User: My target is ClpS, the ATP-dependent Clp protease adapter protein from Leptospira interrogans serogroup Icterohaemorrhagiae serovar Lai.

Target sequence: MSDIFRFDTEEQTLTKEKIKLKKPSKYRVIILNDDFTPMEFVVWILQMVFHRSRAESQQIMLKAHITGKALCGVYSHDVARTKVAQVQQLAEQHGYPLHCTMEVEEGEEES

Starting 66-residue minibinder: GLLDRPRFRPMSDDEEDILDFARDILQSAEDVRDDESESAKELRELVAGFVEYVPEYLKELRRRQQ

In silico complex, binder last:
Amino acid sequence: MSDIFRFDTEEQTLTKEKIKLKKPSKYRVIILNDDFTPMEFVVWILQMVFHRSRAESQQIMLKAHITGKALCGVYSHDVARTKVAQVQQLAEQHGYPLHCTMEVEEGEEES
Amino acid sequence: GLLDRPRFRPMSDDEEDILDFARDILQSAEDVRDDESESAKELRELVAGFVEYVPEYLKELRRRQQ
Repeated sequence: MSDIFRFDTEEQTLTKEKIKLKKPSKYRVIILNDDFTPMEFVVWILQMVFHRSRAESQQIMLKAHITGKALCGVYSHDVARTKVAQVQQLAEQHGYPLHCTMEVEEGEEES
Repeated sequence: GLLDRPRFRPMSDDEEDILDFARDILQSAEDVRDDESESAKELRELVAGFVEYVPEYLKELRRRQQ
């Protein structure tokens, strides 16, 4: 009947899982709250550097504002490093202490 | 809220500009009020916290202006 088709589907799923495990690590790019950087500047950064919509940028800004930090995006190592550098350069150019960091994403395990 | 944590600040000290910025944020939450996704729920929660912040900030701003 269709047993071969179902096997092929399961095999493709297992193969995708193995490929995912072999991929290079991804990195979380995070902004940190402070009491000198304007909210509008943070929203602008998220739109310009991280290509977020206005609503997404407001959400990320508010999360950092209320909770202390927020995830801007997840990228390959080199892209994440470029994003961090771009934020730091723009913040310095405008005289703001906005801090941006990156960390390896270890598959969401939290203790 | 927790007033001992650092907080981003509005760019303008003009009350009308601050209210315009707040109104834009409130509109973003309203645009997704029927969205049941976890992202939309989080946005609405964050906006609720922001609504508490704005009145207190405006009080402080007016106190500075005497």

How does this design sit on it?

Advisor: The structures and binding effects here are all computed estimates, not measurements. The binder uses a loop and two helices. In the loop, Phe8 fills a pocket whose lining includes target Met39, Val42, Met61 and His65, while binder Pro6, Phe8 and Arg9 make hydrogen bonds through their backbones. From the helices, Phe21, Ile25, Leu46, Phe50 and Tyr53 cover a largely hydrophobic surface around target Met39, Leu62 and Ile66. Binder Asp24 and Glu42 form salt bridges with target Arg54 and Lys63, respectively.

User: Does I25E/L43I make this binder stickier to the target?

Advisor: No, it is predicted to be far less sticky. Originally, Ile25 in the binder's first helix rests against target Gln58 and Leu62, and Leu43 in the second meets target Gln59. The mutant cannot be placed reliably. A charge beside that target leucine is a plausible cause, but the two mutations are not separated.

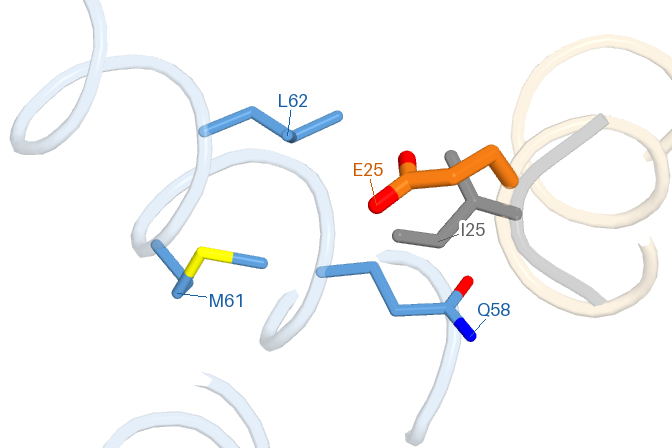
I25E overlaid on the earlier pose, with the old side chain gray, the new one orange, and target Gln58, Met61 and Leu62 blue. Dashes in these pictures mark polar contacts in a single prediction; the discussion ignores those that don't recur across predictions.

User: Would I25Y likely compromise the binder's hold?

Advisor: Yes, the predicted hold is weaker than the starting design's. Ile25's fit against target Gln58 and Leu62 gives way to an uncertain arrangement. Tyrosine may be too bulky for a space that suits a compact hydrophobic side chain.

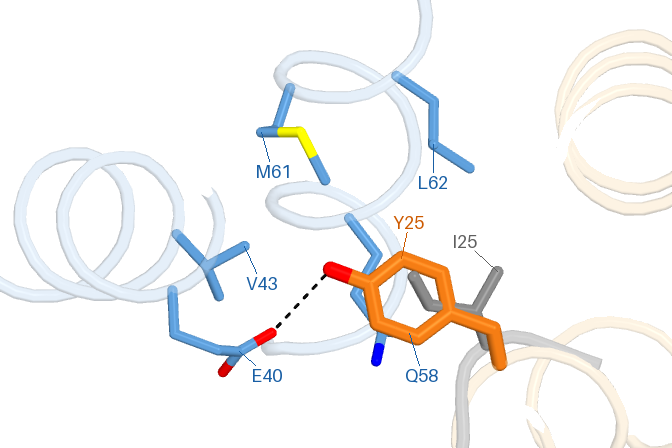
I25Y among target Glu40, Val43, Gln58, Met61 and Leu62.

User: I only have budget for mutants that improve binding. Does S28N qualify?

Advisor: It qualifies; predicted binding goes up. Ser28, in the binder's first helix, hydrogen-bonds to target Gln58. Asparagine keeps that bond and also reaches target Ala55, which may explain the gain. Elsewhere, binder Phe8 picks up target Leu32, and binder Leu46 loses target Gln59. This becomes the best design so far, and S28N carries forward.

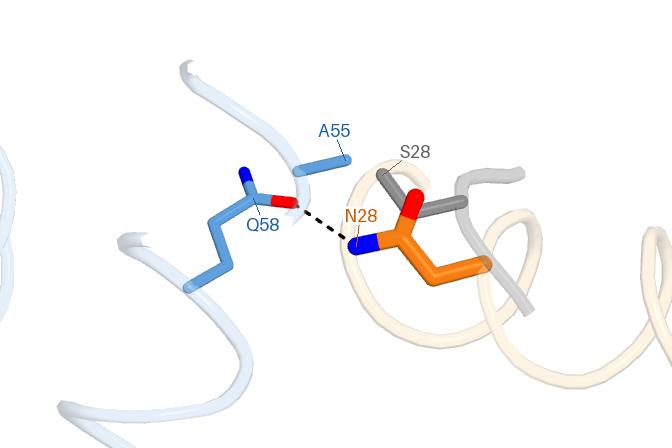
S28N beside target Ala55 and Gln58.

User: Does adding I25A/L46M weaken the interaction?

Advisor: Yes, the modelled interaction is much weaker. Binder Ile25 and Leu46 both touch target Leu62, one from each helix, and the mutant has no dependable placement. Alanine could leave a gap and methionine is more flexible than leucine, so either might loosen that shared packing.

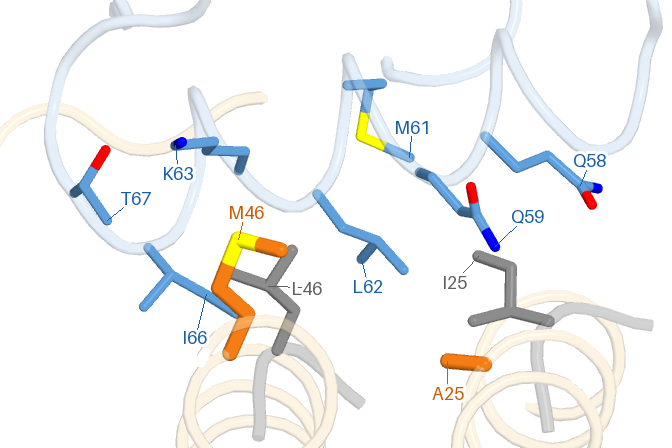
I25A/L46M near target Gln58, Leu62, Lys63 and Ile66.

User: Does L46R make the binder stickier?

Advisor: No, it is computed to be far less sticky than the best design so far. Binder Leu46 lies against target Leu62, Lys63 and Ile66, whereas arginine yields no convincing complex. A positive charge probably suits neither the hydrophobic neighbors nor the lysine.

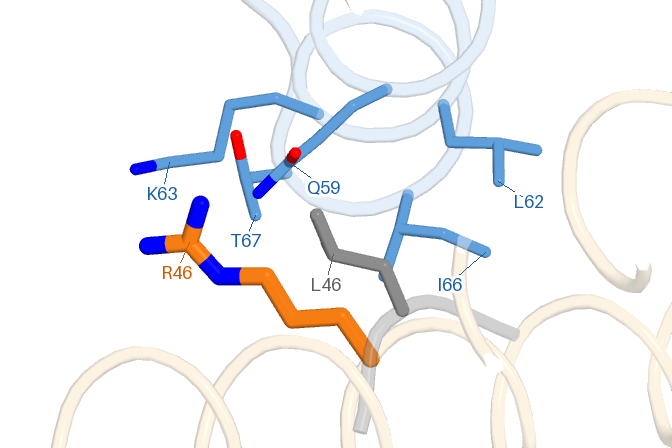
L46R overlaid on the earlier pose, near target Leu62, Lys63 and Ile66.

User: Would R9L/N28S likely compromise the hold?

Advisor: Yes, severely, according to the prediction. Binder Arg9 leans on target Phe36 and pairs its backbone with those of target Thr37 and Met39. The mutant's position is unclear. N28S undoes the earlier gain, but the starting design docks with serine there, so I suspect R9L contributes.

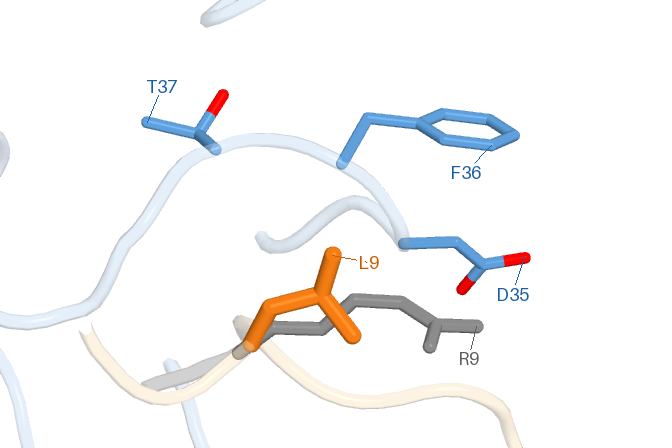
R9L beside target Asp35, Phe36 and Thr37.

User: Does P6E/G49E qualify for my budget?

Advisor: It doesn't; predicted binding falls sharply. Binder Pro6 touches target Asp34 and hydrogen-bonds through its backbone to target Asn33, while Gly49, in the binder's second helix, only grazes target Ile66. With two new glutamates and no trustworthy structure, this mutant alone cannot show which matters.

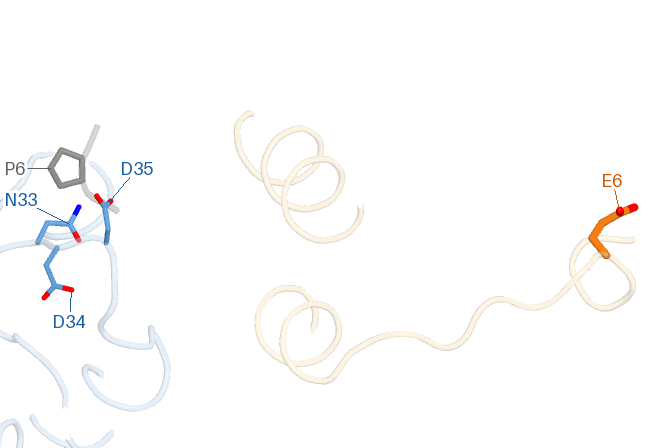
P6E overlaid on the earlier pose, beside target Asn33, Asp34 and Asp35.

User: Does E42D/L46P weaken the interaction?

Advisor: Yes, it is expected to weaken greatly. Binder Glu42 pairs with target Lys63, which binder Leu46 also touches, and the mutant finds no clear seat. Proline probably distorts the second helix, and the shorter aspartate may strain the salt bridge, though their shares are unknown.

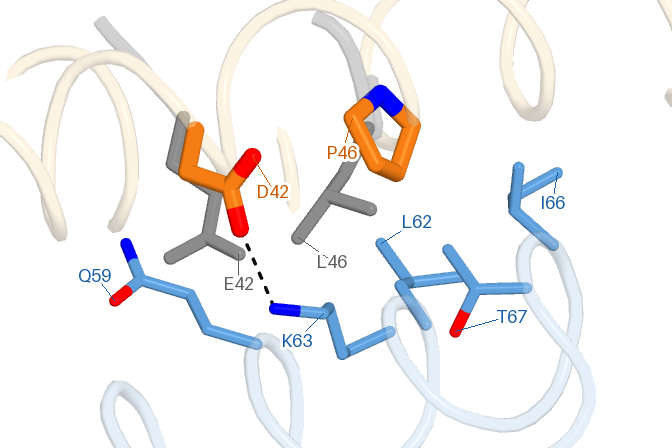
E42D/L46P near target Leu62, Lys63 and Ile66.

User: Does R9N make the binder stickier?

Advisor: No, far less sticky in the prediction. Arg9's backbone bonds and contact with target Phe36 give way to an unresolved interface. Asparagine could in principle make the same backbone bonds, so arginine's long side chain or its charge seems to matter.

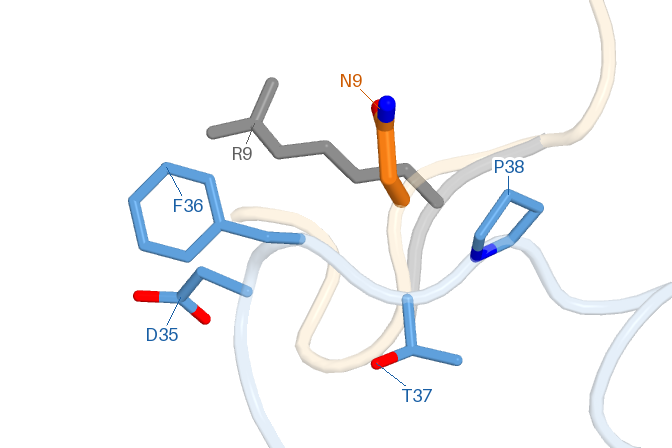
R9N beside target Asp35, Phe36, Thr37 and Pro38.

User: Would F8P/R9M likely compromise the hold?

Advisor: Yes, the modelled hold is far weaker. Binder Phe8 normally fills the pocket, with Arg9 securing the adjoining backbone, but this mutant docks unreliably. Proline lacks both the aromatic ring and a backbone NH. Still, replacing Arg9 can be costly by itself, so I cannot blame F8P alone.

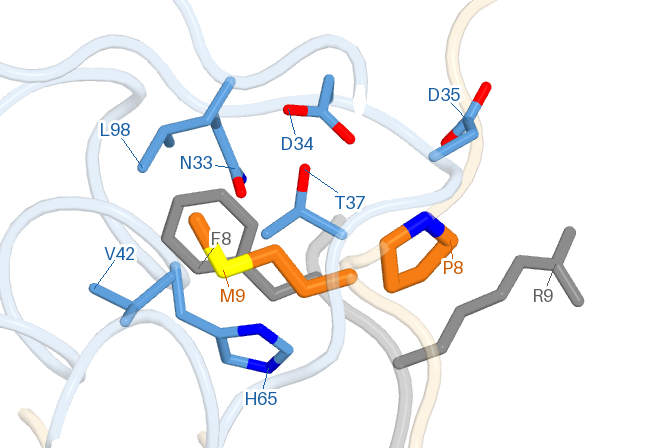
F8P/R9M overlaid on the earlier pose, near target Asn33, Asp34, Val42 and His65.

User: Does P6E alone earn a place in my budget?

Advisor: It doesn't; computed binding drops steeply. Binder Pro6 meets target Asn33 and Asp34, but the mutant's contacts are uncertain. Glutamate probably loosens the loop and is repelled by target Asp34 and Asp35. P6E could therefore account for the P6E/G49E result.

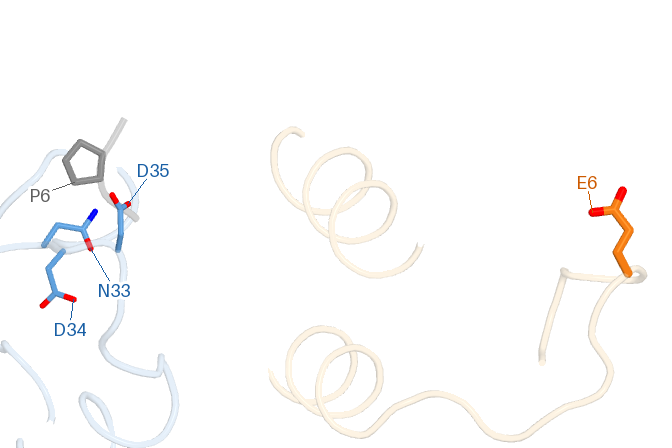
P6E superimposed on the earlier pose, with target Asn33, Asp34 and Asp35.

User: Does F8V/G49L weaken the interaction?

Advisor: Yes, the predicted loss is large. Binder Phe8 reaches target Val42, Met61 and Leu98, and the mutant has no settled position. Valine is probably too short to fill that pocket, although added bulk near target Ile66 from G49L may also contribute.

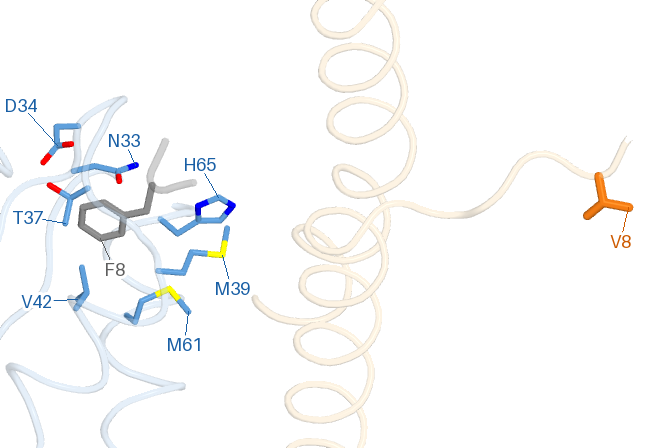
F8V overlaid on the earlier pose, among target Met39, Val42, Met61 and His65.

User: Does F8R/L43V make the binder stickier?

Advisor: No, it is modelled as much less sticky. Neither Phe8's pocket contacts nor Leu43's contact with target Gln59 has a reliable replacement. Burying arginine's charge among nonpolar side chains is probably costly, but its effect is not separated from that of L43V.

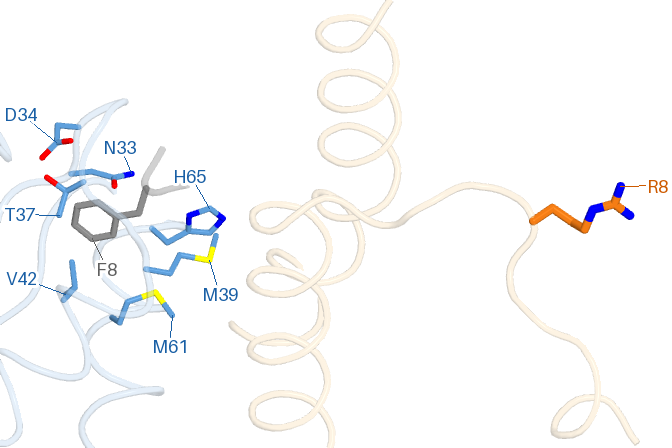
F8R overlaid on the earlier pose, among target Asp34, Met39, Val42 and Met61.

User: Would L46Q likely compromise the hold?

Advisor: Yes, the expected hold is far weaker. No credible arrangement replaces Leu46's packing against target Leu62, Lys63 and Ile66. Uncharged glutamine fares poorly just as arginine does, suggesting that this patch needs a nonpolar partner.

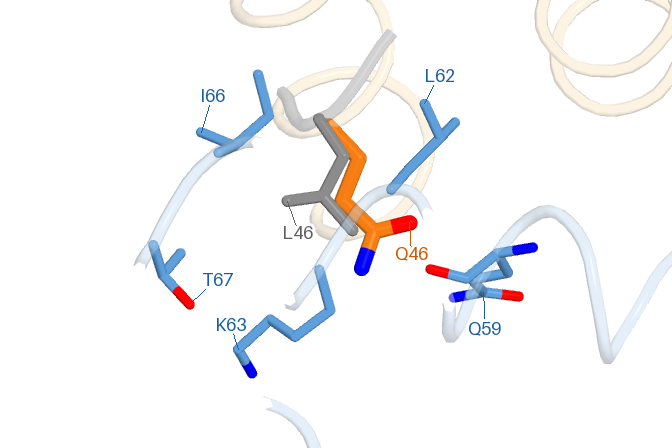
L46Q overlaid on the earlier pose, near target Leu62, Lys63 and Ile66.

User: Does R9W qualify for my budget?

Advisor: It doesn't; predicted binding plunges. Tryptophan might seem a good substitute for binder Arg9 against target Phe36, but the resulting complex is doubtful. Arginine's charge may suit the acidic surroundings near target Asp35, though the contacts do not establish that.

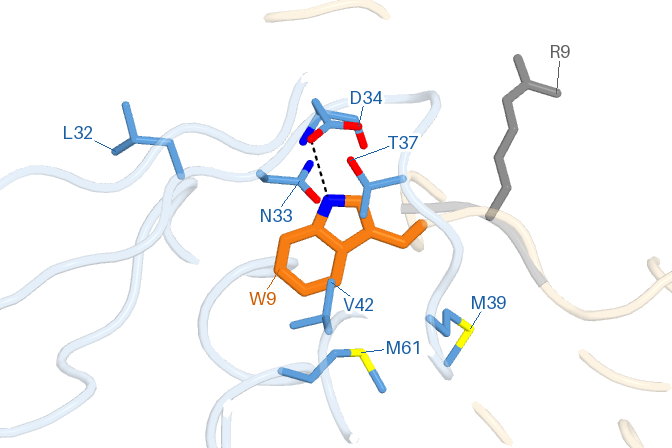
R9W with target Leu32, Asp34, Met39, Val42 and Met61.

User: Does G49E/P55R weaken the interaction?

Advisor: No, the modelled interaction tightens. Binder Glu49 now rests against target Ile66, which glycine hardly reaches. Binder position 55 makes no consistent target contact before or after. Replacing glycine and proline may also steady the second helix, so neither mutation gets sole credit. Both join S28N in the best design so far.

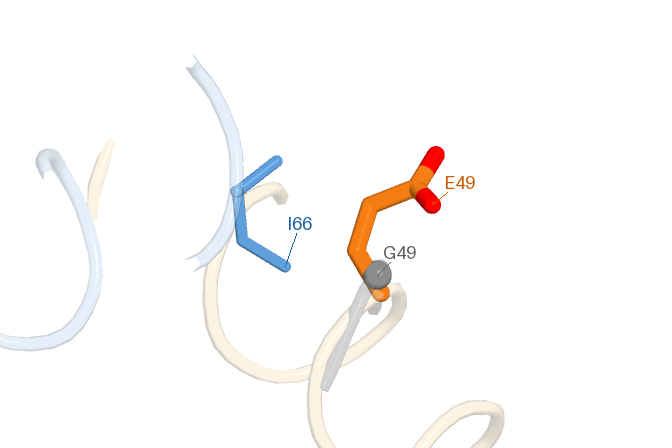
G49E beside target Ile66.

User: Does M11P/K41R make that binder stickier?

Advisor: No, it is predicted to be far less sticky. Met11, in the binder's loop, touches target Pro38 and Glu40 and hydrogen-bonds to the latter through its backbone. Proline, lacking an NH, only brushes that glutamate, and binder Phe8 loses its backbone bond to target His65. Neither side chain at binder position 41 steadily meets the target, making M11P the likelier cause.

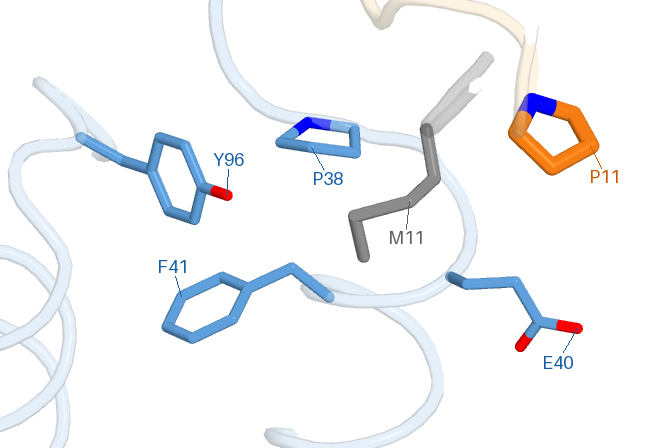
M11P near target Pro38, Glu40, Phe41 and Tyr96.

User: Would F8M/D24Y likely compromise the hold?

Advisor: Yes, the computed hold is much weaker, with no well-defined complex. Methionine may fill the pocket less snugly than Phe8's flat ring. Tyrosine cannot reproduce Asp24's salt bridge to target Arg54 and may lose its hydrogen bond to target Gln58. Either could be responsible.

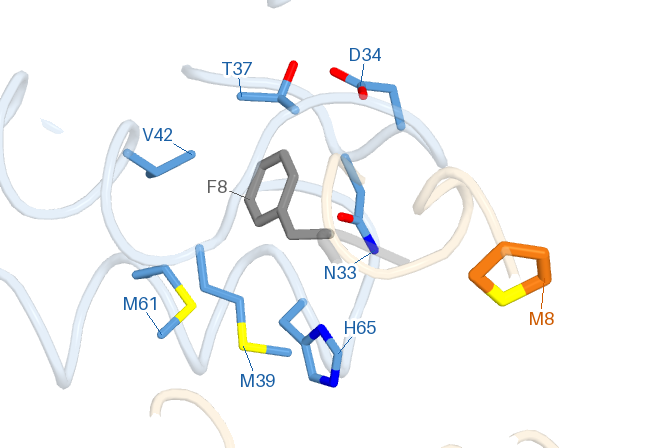
F8M overlaid on the earlier pose, among target Met39, Val42, Met61 and His65.

User: Is S39N/Q65R worth my budget?

Advisor: It is; predicted binding rises. In the best design so far, Ser39 in the second helix only skims target Gln59, whereas asparagine hydrogen-bonds to it through both backbone and side chain. Binder position 65 has no lasting target contact either way. The new bonds are the likelier explanation, though S39N is not isolated. Both mutations are kept.

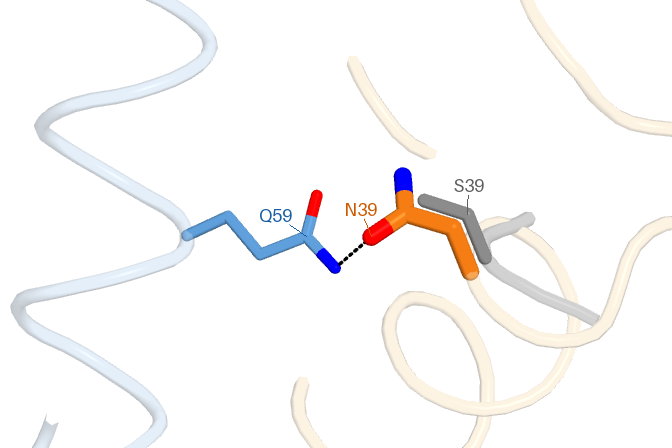
S39N beside target Gln59.

User: Which design is best overall?

Advisor: The one carrying S28N/S39N/G49E/P55R/Q65R, which has a confidently modelled interface and is predicted to bind far better than the starting design.

Its sequence: GLLDRPRFRPMSDDEEDILDFARDILQNAEDVRDDESENAKELRELVAEFVEYVREYLKELRRRRQ

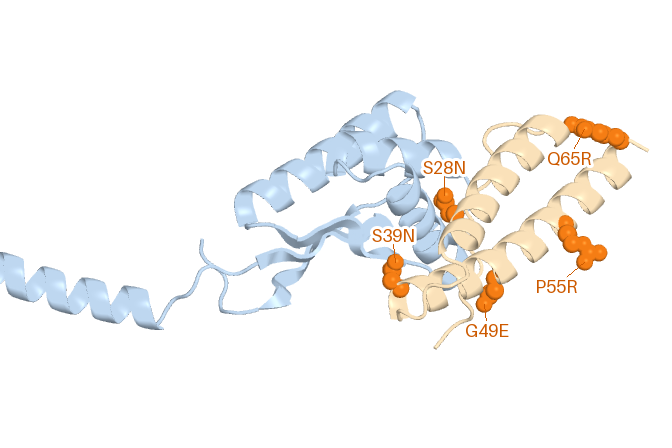
The final complex, with the target pale blue, the binder pale orange, and side chains that differ from the start as orange spheres.

User: What does this target want from a binder?

Advisor: The predictions favor a loop that sets Phe8 in the hydrophobic pocket and hydrogen-bonds to the surrounding residues through its backbone. They also favor keeping binder Pro6 and Arg9, where the single mutations tried are very costly. Binder Phe8 and Met11 look important too, although they change only alongside other mutations.

On the binder's helices, the predictions favor aliphatic Ile25 and Leu46 against target Leu62, with polar partners nearby: Asn28 for target Gln58 and probably Asn39 for target Gln59. Binder Glu49 against target Ile66 is favored together with binder Arg55. The best design also retains acidic Asp24 and Glu42 for its salt bridges and aromatic Phe21, Phe50 and Tyr53 for packing, though their individual contributions are untested.

The predictions argue against polar or charged side chains at binder position 46, a bulky ring at 25 and glutamate at 6. Less directly, they also discourage replacing the phenylalanine that fills the pocket or putting proline in a helix or wherever a backbone NH bonds to the target.